The target is a helix-turn-helix domain-containing protein from Cellulomonas.

Target sequence (residues cited without a prefix): MNHYASPAGGDKSPQPLISGLEPLLSIETLAEYVGVPVVTIYRWRTEGKGPCATRIGRHLKFALSDVQAWLGTVREAAPGVERAGE

Starting antibody Fv (heavy chain H: and light chain L:, each numbered sequentially): VH: EVQLVESGPALVKPTQTLTLTCSFSGFSLSNSGVILSWIRQPPGKALEWLALISSRGSFEYITYSSSLKTRLTISKDTSKSQVVLTMTNMDPVDTATYYCAREVVIPGTDSSYFDLWGRGTLVTVSS VL: QPVLTQPPSASGTPGQRVTISCSGSSSNIGRYLVSWYQQVPGTAPKLLIYGDDERHSGVPDRFSGSKSATSASLAISGLQSEDEADYYCAAGDSSSDDDEVFGGGTKLTVL

A model of the two together, with the target as the first chain:
Amino acid sequence: MNHYASPAGGDKSPQPLISGLEPLLSIETLAEYVGVPVVTIYRWRTEGKGPCATRIGRHLKFALSDVQAWLGTVREAAPGVERAGE
Amino acid sequence: EVQLVESGPALVKPTQTLTLTCSFSGFSLSNSGVILSWIRQPPGKALEWLALISSRGSFEYITYSSSLKTRLTISKDTSKSQVVLTMTNMDPVDTATYYCAREVVIPGTDSSYFDLWGRGTLVTVSS
Amino acid sequence: QPVLTQPPSASGTPGQRVTISCSGSSSNIGRYLVSWYQQVPGTAPKLLIYGDDERHSGVPDRFSGSKSATSASLAISGLQSEDEADYYCAAGDSSSDDDEVFGGGTKLTVL
Repeated sequence: MNHYASPAGGDKSPQPLISGLEPLLSIETLAEYVGVPVVTIYRWRTEGKGPCATRIGRHLKFALSDVQAWLGTVREAAPGVERAGE
Repeated sequence: EVQLVESGPALVKPTQTLTLTCSFSGFSLSNSGVILSWIRQPPGKALEWLALISSRGSFEYITYSSSLKTRLTISKDTSKSQVVLTMTNMDPVDTATYYCAREVVIPGTDSSYFDLWGRGTLVTVSS
Repeated sequence: QPVLTQPPSASGTPGQRVTISCSGSSSNIGRYLVSWYQQVPGTAPKLLIYGDDERHSGVPDRFSGSKSATSASLAISGLQSEDEADYYCAAGDSSSDDDEVFGGGTKLTVL
């Protein structure tokens, strides 16, 4: 069952809020979203990279918040804009 | 030493319920994230996966073969290092050797393999 | 009926190379890593290959695995009489979410 909260000034992910739990993405859904094969996600994980996952039985599931955190680490500013010294 | 041993009846009549026990030693179902699976093999035929159980802390994950799930129940008895499989409404086509196997998920993936097998127990279903 | 298709038999003479195929689909071999098992008649299966091409501990290097698209292959080089056994491939299957599926098995005869 999917219930989307409307975005507000403190924007929330438009997620199913079943029991207050954020959605878990399958590895297939993650692969489709980022545009890579599943085997590439395997390689990231064996190299200690990519989003954190929850193992459920054989499955790897990915919380949306973990995917978003990981996306933040691979974000690149547009060319011609220097990032402040980090 | 790591071991898996299946036990249960050698003969079951049609419609009866089969109960099989896998006794394991040398590893813990809860500590390693180890998966325990049941697999059967009718005489002269292919292997067929039946069910799995895994534990992680207090979280227990169980699933069943999609074709047989209405007939199967798997549970664990952590106090005895045992996993129990129950299969209802047995039929002569269910005659098979039943194996208990340790299943390992390849690190970083969602693919697995069976690295340790019990010797198996033959169950004959006959009137 | 097994989900993965293997030839029912294969044969070779000592010293030869034999391959055993395993045909599946995008929901199994095309999605998951393949494992291979050897079963000597009257005994439990034992692991040979996992992860498409990784040999299990103690398995001779004359056993090798490979995969292309939705088909996997087990190769046995330098065939020996003790290689006479049944061989099974296995993989997960996403059409059934949690099922592990096996091939129908290949009986290898060493002539």

Every structure and every effect on binding described here is a prediction model's estimate, presumably reasonable but not measured.

The first candidate, H:V105G/H:S112G, ranks lower than the starting design, which remains the incumbent. Both positions lie in CDR-H3, where H:V105 rests against target R55 and H:S112 forms a hydrogen bond with target R58. With glycine at both, the model cannot place the antibody with confidence. Loss of the side chains and a more flexible loop are plausible causes, but the two changes cannot be judged separately.

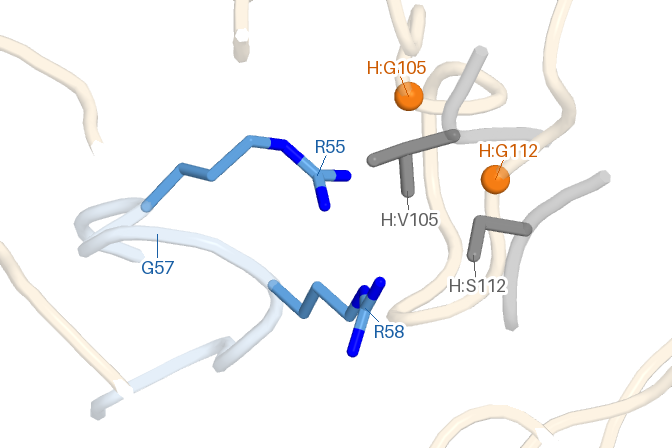
H:V105G/H:S112G is shown with target R55, G57 and R58, with old side chains in gray, new ones in orange and target residues in blue. The close-ups each come from a single predicted structure, whose polar contacts are dashed; the text goes by what most predictions agree on, which may be fewer bonds.

H:T109F, also in CDR-H3, ranks about level with the incumbent and is not adopted. Like threonine, phenylalanine lies against Y42 and bonds to R55 through its backbone. The larger ring also reaches T46 on the same helix, and H:D110 gains contact with H59. The position evidently has room for a bulky hydrophobic group, although the added contact brings no clear predicted benefit.

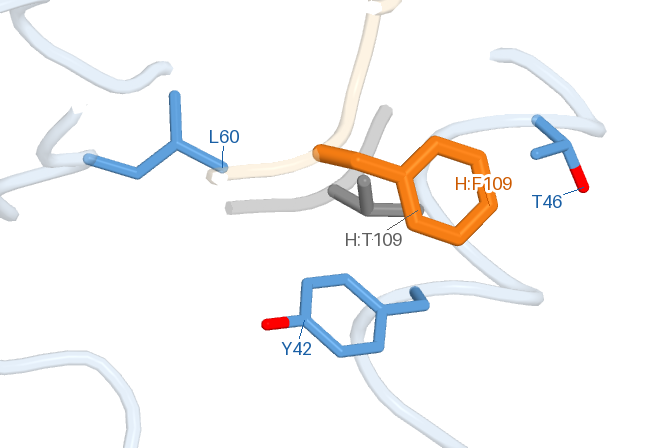
H:T109F is shown with target Y42, T46 and L60.

The CDR-H2 change H:Y61R is inferior by the score. The tyrosine covers I56 and G57, where a target strand runs into a loop, whereas the arginine candidate yields no reliable binding geometry. An aliphatic side chain and a glycine probably make a better surface for a flat ring than for a flexible cation, particularly with R55 and R58 nearby.

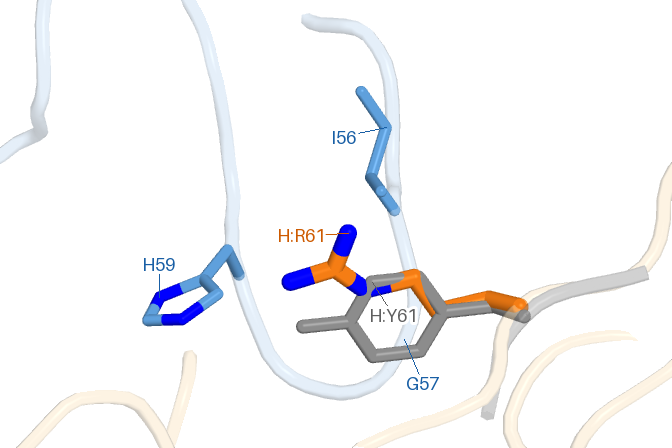
H:Y61R appears beside target I56, G57 and H59.

Combining H:L52V with L:Y32N also lowers the rank. In the incumbent, H:L52 of CDR-H2 leans on R58, while L:Y32 of CDR-L1 only grazes E28 and Y42. Both replacements are smaller, and the predicted complex becomes uncertain. Either change might remove support from the interface, and this candidate does not show which matters.

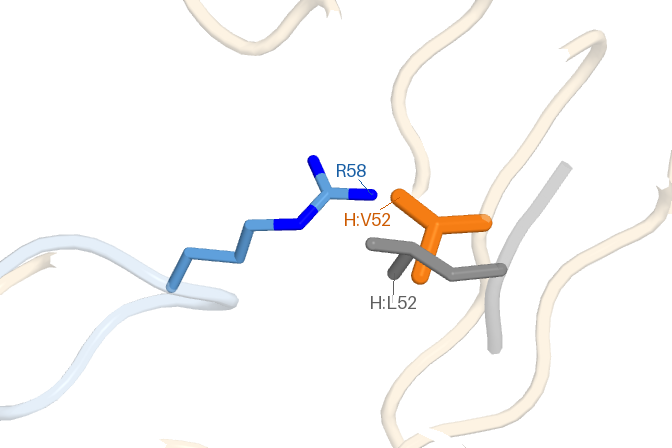
H:L52V is drawn with target R58.

On its own, H:V105H ranks below the incumbent. Histidine keeps the contact that valine makes with R55, and H:D110 additionally meets H59 and L60, so the contacts do not explain the decline. One possibility is that a compact, branched residue suits this part of CDR-H3 better than a polar ring.

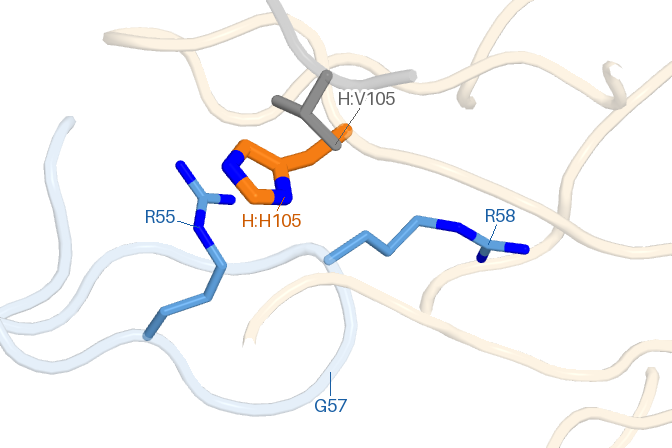
H:V105H is shown near target R55, G57 and R58.

The light-chain candidate L:R31Y/L:D98L is far inferior by the score. L:R31 in CDR-L1 forms a salt bridge with E28 and a hydrogen bond with Y42. L:D98 in CDR-L3 bonds to R58 through its backbone, and both touches and hydrogen-bonds to H59. No dependable complex is predicted after the changes. Tyrosine cannot replace the charge facing E28, and leucine has no polar side-chain atoms, so either or both may be responsible.

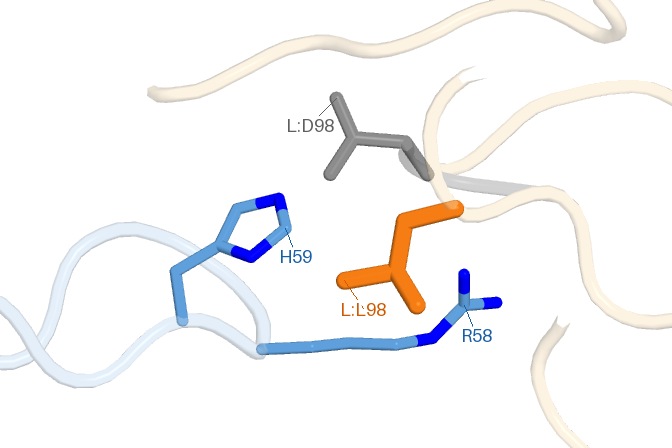
L:D98L is shown with target R58 and H59, with the candidate laid onto the earlier design's pose.

H:Y61N/H:S112Q ranks lower than the incumbent. The short H:N61 still meets G57 but no longer reaches I56, and H:Q112 lies against R58 without the hydrogen bond that serine makes. Elsewhere, H:E103 loses its salt bridge with R58 and H:V105 parts from R55. New contacts from H:D110 to H59 and L60 apparently fail to make up for this looser fit along R55 to R58.

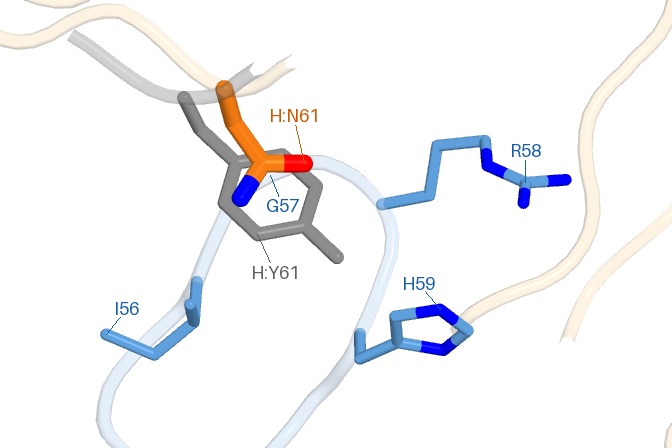
H:Y61N appears with target I56, G57, R58 and H59.

The adjacent CDR-H3 changes H:G108N/H:T109L are superior by the score, and this candidate becomes the incumbent. H:N108 keeps the backbone hydrogen bond that glycine makes to R45 and now also nestles against that residue. H:L109 preserves both the contact with Y42 and the backbone bond to R55, while H:D110 comes to touch L60. Fuller coverage of the helix bearing Y42 and R45, with the backbone bonds intact, may explain the gain, though neither change can be credited alone.

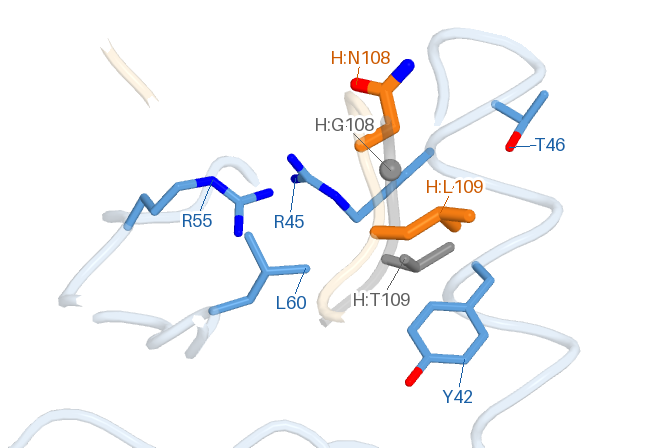
H:G108N/H:T109L is shown with target Y42, R45, T46, R55 and L60.

Against this new incumbent, H:G33F/L:R31G ranks far lower. H:G33 in CDR-H1 makes only glancing contact with R55, whereas L:R31 engages both E28 and Y42. The model finds no trustworthy placement for the candidate. This echoes the earlier replacement of L:R31 and suggests that its salt bridge and hydrogen bond matter, although a bulky ring at H:33 could also be disruptive.

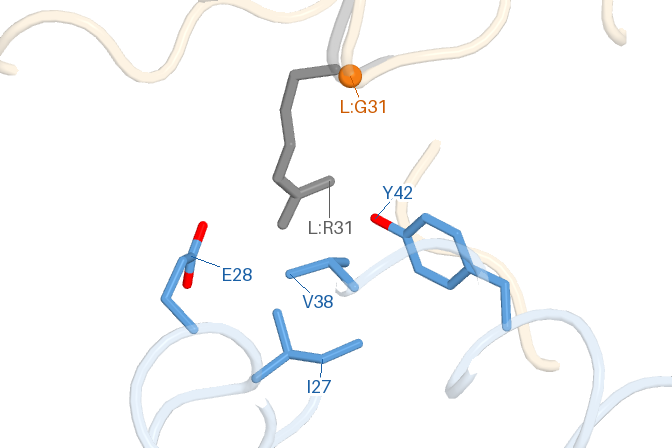
L:R31G is shown with target I27, E28, V38 and Y42, with the candidate superimposed on the earlier design's pose.

H:Y61H/H:V105P proves inferior by the score. Histidine still covers I56 and G57, but proline touches only R55, where the incumbent's valine also reaches R58. H:I106 gains a backbone bond to R55. Meanwhile H:D110 gives up its hydrogen bond to Y42 and its contact with L60, and sits against I27, close to the negative charge of E28. Proline may reshape CDR-H3 and bring the two acids together, but a cost from the histidine is not excluded.

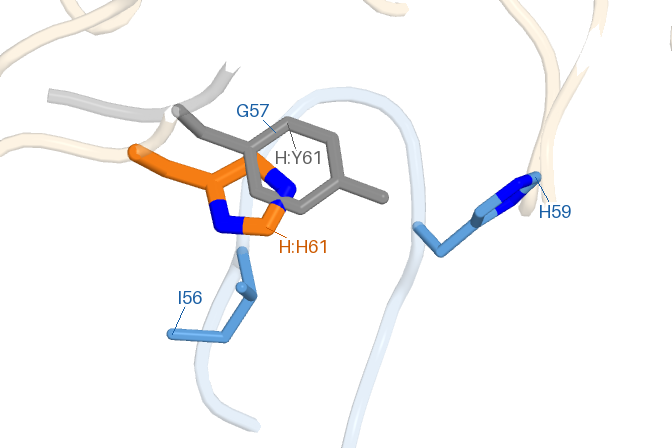
H:Y61H is drawn beside target I56, G57 and H59.

With H:F59L/H:L109S, the design again ranks lower. In CDR-H2, H:L59 retains the phenylalanine's contact with I56 and adds one with A5. H:S109 still touches Y42 and bonds to R55 through its backbone. The losses appear next door: H:N108 no longer makes its backbone bond to R45, and H:D110 trades L60 for H59. A small polar residue at H:109 may seat the loop less well, though the CDR-H2 change could contribute.

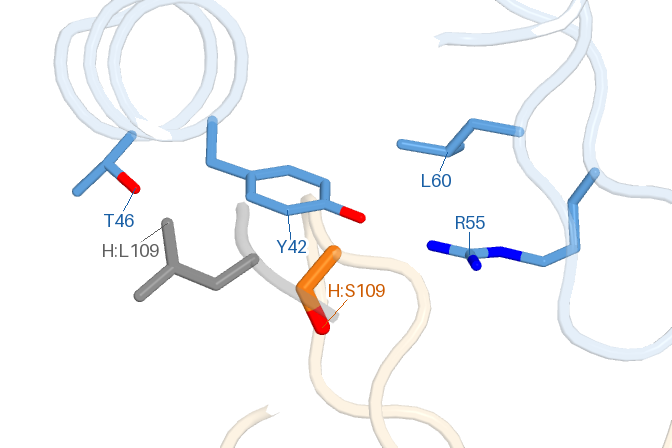
H:L109S appears with target Y42, T46, R55 and L60.

The single CDR-H3 change H:D110E ranks far higher and is carried forward in the new incumbent. Aspartate hydrogen-bonds to Y42 and lies against Y42 and L60. Glutamate keeps all of this, adds contact with H59 and forms a hydrogen bond to the backbone of L60. Because the charge is unchanged, the likely advantage is reach: an extra methylene lets the side chain link Y42 on the helix to the strand carrying L60. H:S112 loses its hydrogen bond to R58, which suggests that this bond is dispensable here.

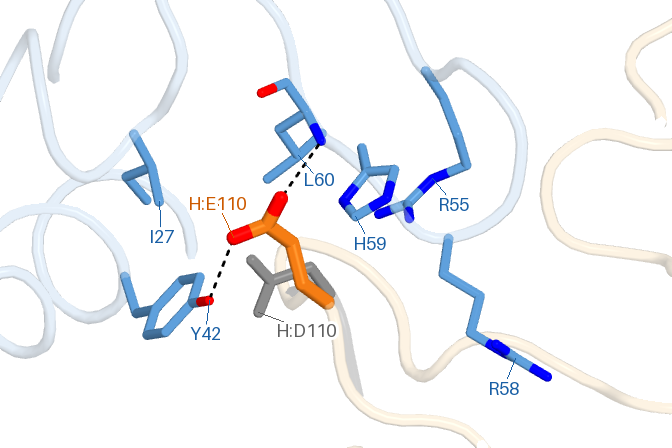
H:D110E is shown among target I27, Y42, R55, R58, H59 and L60.

H:N108G/H:L109D is inferior to that incumbent by the score. H:N108 bonds to R45 through its backbone and rests on R45 and T46, while the restored glycine only skims the target. H:D109 keeps the contact with Y42 and the backbone bond to R55, and H:S112 regains its bond to R58. The decline may reflect the reduced hold on the helix, the cost of placing a carboxylate against an aromatic ring and next to H:E110, or both.

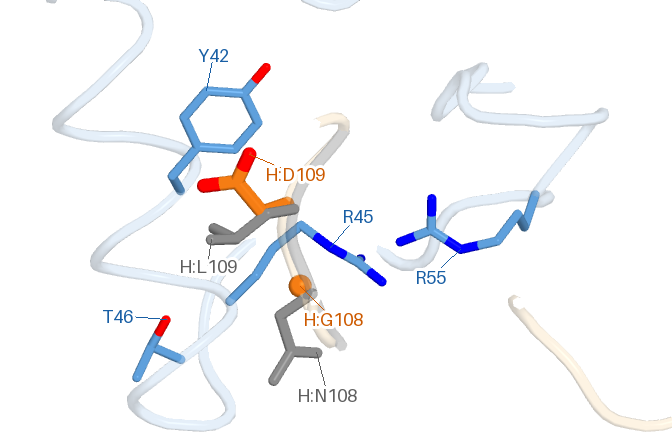
H:N108G/H:L109D is drawn with target Y42, R45, T46 and R55.

The candidate carrying only H:E110N ranks far below the incumbent. Asparagine still touches Y42 and H59 and bonds to the L60 backbone, but it neither hydrogen-bonds to Y42 nor fits closely against L60. L:R31 also loses its bond to Y42. Elsewhere, H:L52 meets R58, and H:N108 exchanges its backbone bond to R45 for another hydrogen bond to that residue. The L60 backbone bond therefore seems insufficient by itself, and glutamate's length and charge probably serve to engage Y42 at the same time.

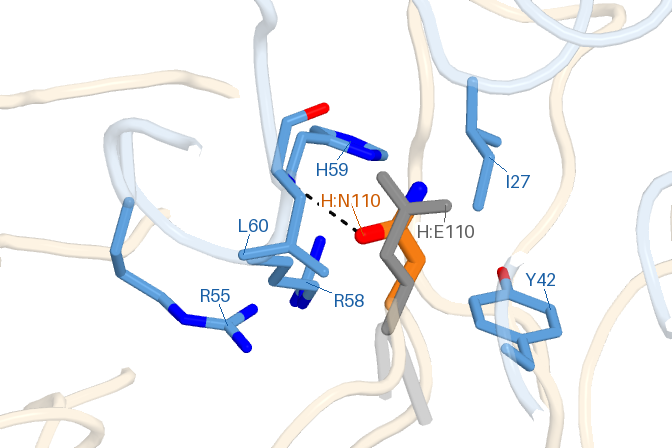
H:E110N appears among target I27, Y42, R55, R58, H59 and L60.

H:S32Y/H:S54N leaves the rank essentially unchanged, and the incumbent stays. The serines, in CDR-H1 and CDR-H2, hardly reach R55 and G57, respectively. H:Y32 lies against R55 and hydrogen-bonds to it, and H:N54 touches G57 and bonds to its backbone. Further bonds appear from H:S112 to R58 and from the L:D97 backbone to H59. These contacts do not account for the tie, although polar bonds at an interface's edge may do little more than replace bonds to water.

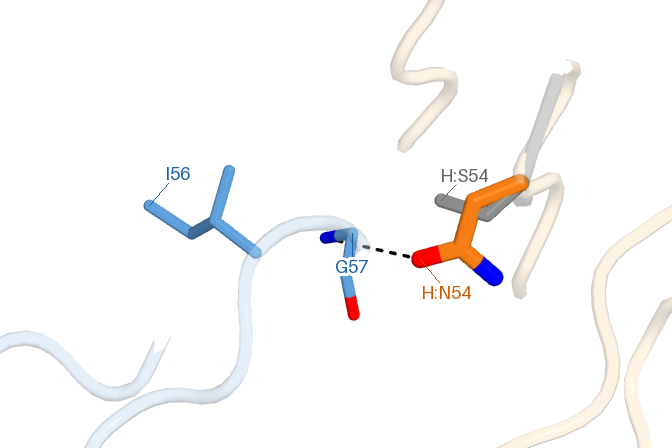
H:S54N is shown next to target I56 and G57.

H:L109A/L:D99S is far inferior by the score. Alanine preserves the backbone bond to R55 but loses the leucine's contact with Y42. In CDR-L3, L:S99 gains a backbone bond to R58, which aspartate only brushes, yet the salt bridge from H:E103 to R58 disappears. Uncovering Y42 and weakening the charge pairing around R58 are both plausible costs, and their shares are unresolved.

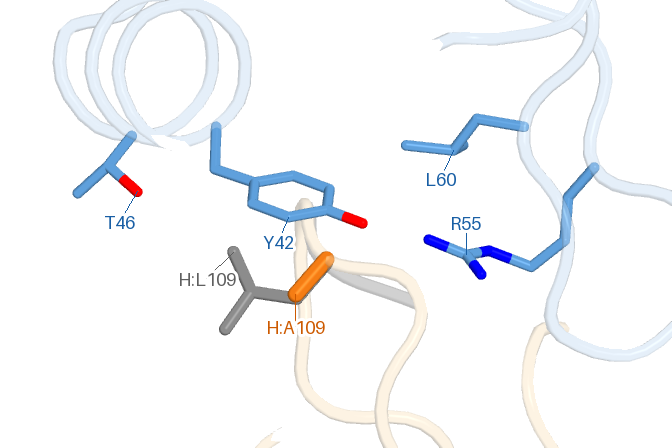
H:L109A is drawn with target Y42, T46, R55 and L60.

The best design overall carries H:G108N/H:T109L/H:D110E and an unchanged light chain. It ranks far higher than the starting design, and its interface is predicted with confidence.

Final sequence: VH: EVQLVESGPALVKPTQTLTLTCSFSGFSLSNSGVILSWIRQPPGKALEWLALISSRGSFEYITYSSSLKTRLTISKDTSKSQVVLTMTNMDPVDTATYYCAREVVIPNLESSYFDLWGRGTLVTVSS VL: QPVLTQPPSASGTPGQRVTISCSGSSSNIGRYLVSWYQQVPGTAPKLLIYGDDERHSGVPDRFSGSKSATSASLAISGLQSEDEADYYCAAGDSSSDDDEVFGGGTKLTVL

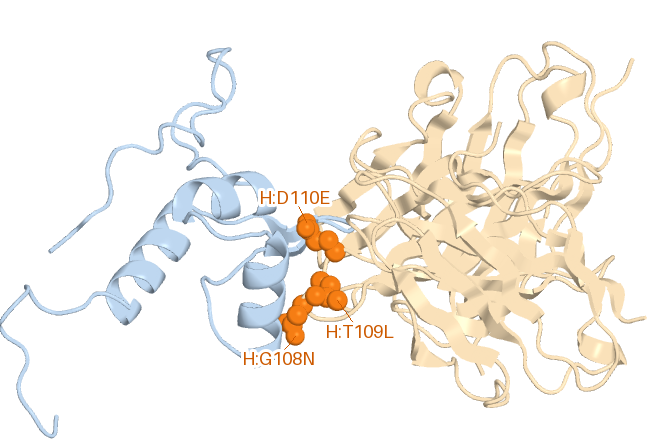
The whole final complex is shown with the target in pale blue, the antibody in pale orange and the side chains that differ from the start as orange spheres.

Against this target, the predictions favor a CDR-H3 that spans from the helix bearing Y42, R45 and T46 to the strands and loop running from R55 to L60. The clearest preference is glutamate at H:110, which reaches both Y42 and the L60 backbone and ranks far above aspartate or asparagine. Beside it, the favored pair is asparagine at H:108 and leucine at H:109, whose side chains cover the helix while their backbones bond to R45 and R55. Phenylalanine is tolerated at H:109, whereas alanine, serine and aspartate each appear, alongside another change, in lower-ranked candidates.

Around this core, the predictions favor keeping tyrosine at H:61 over I56 and G57, valine at H:105 against R55 and R58 and, less certainly, phenylalanine at H:59. The modelled interface also matches the target's polar groups: L:R31 pairs with E28, H:E103 and L:E100 pair with R58, and L:D98 bonds to R58 and H59. Changes to avoid are those that strip away these partners, uncover Y42 or I56, or push an acid toward E28. Additional contacts alone do not reliably improve predicted binding.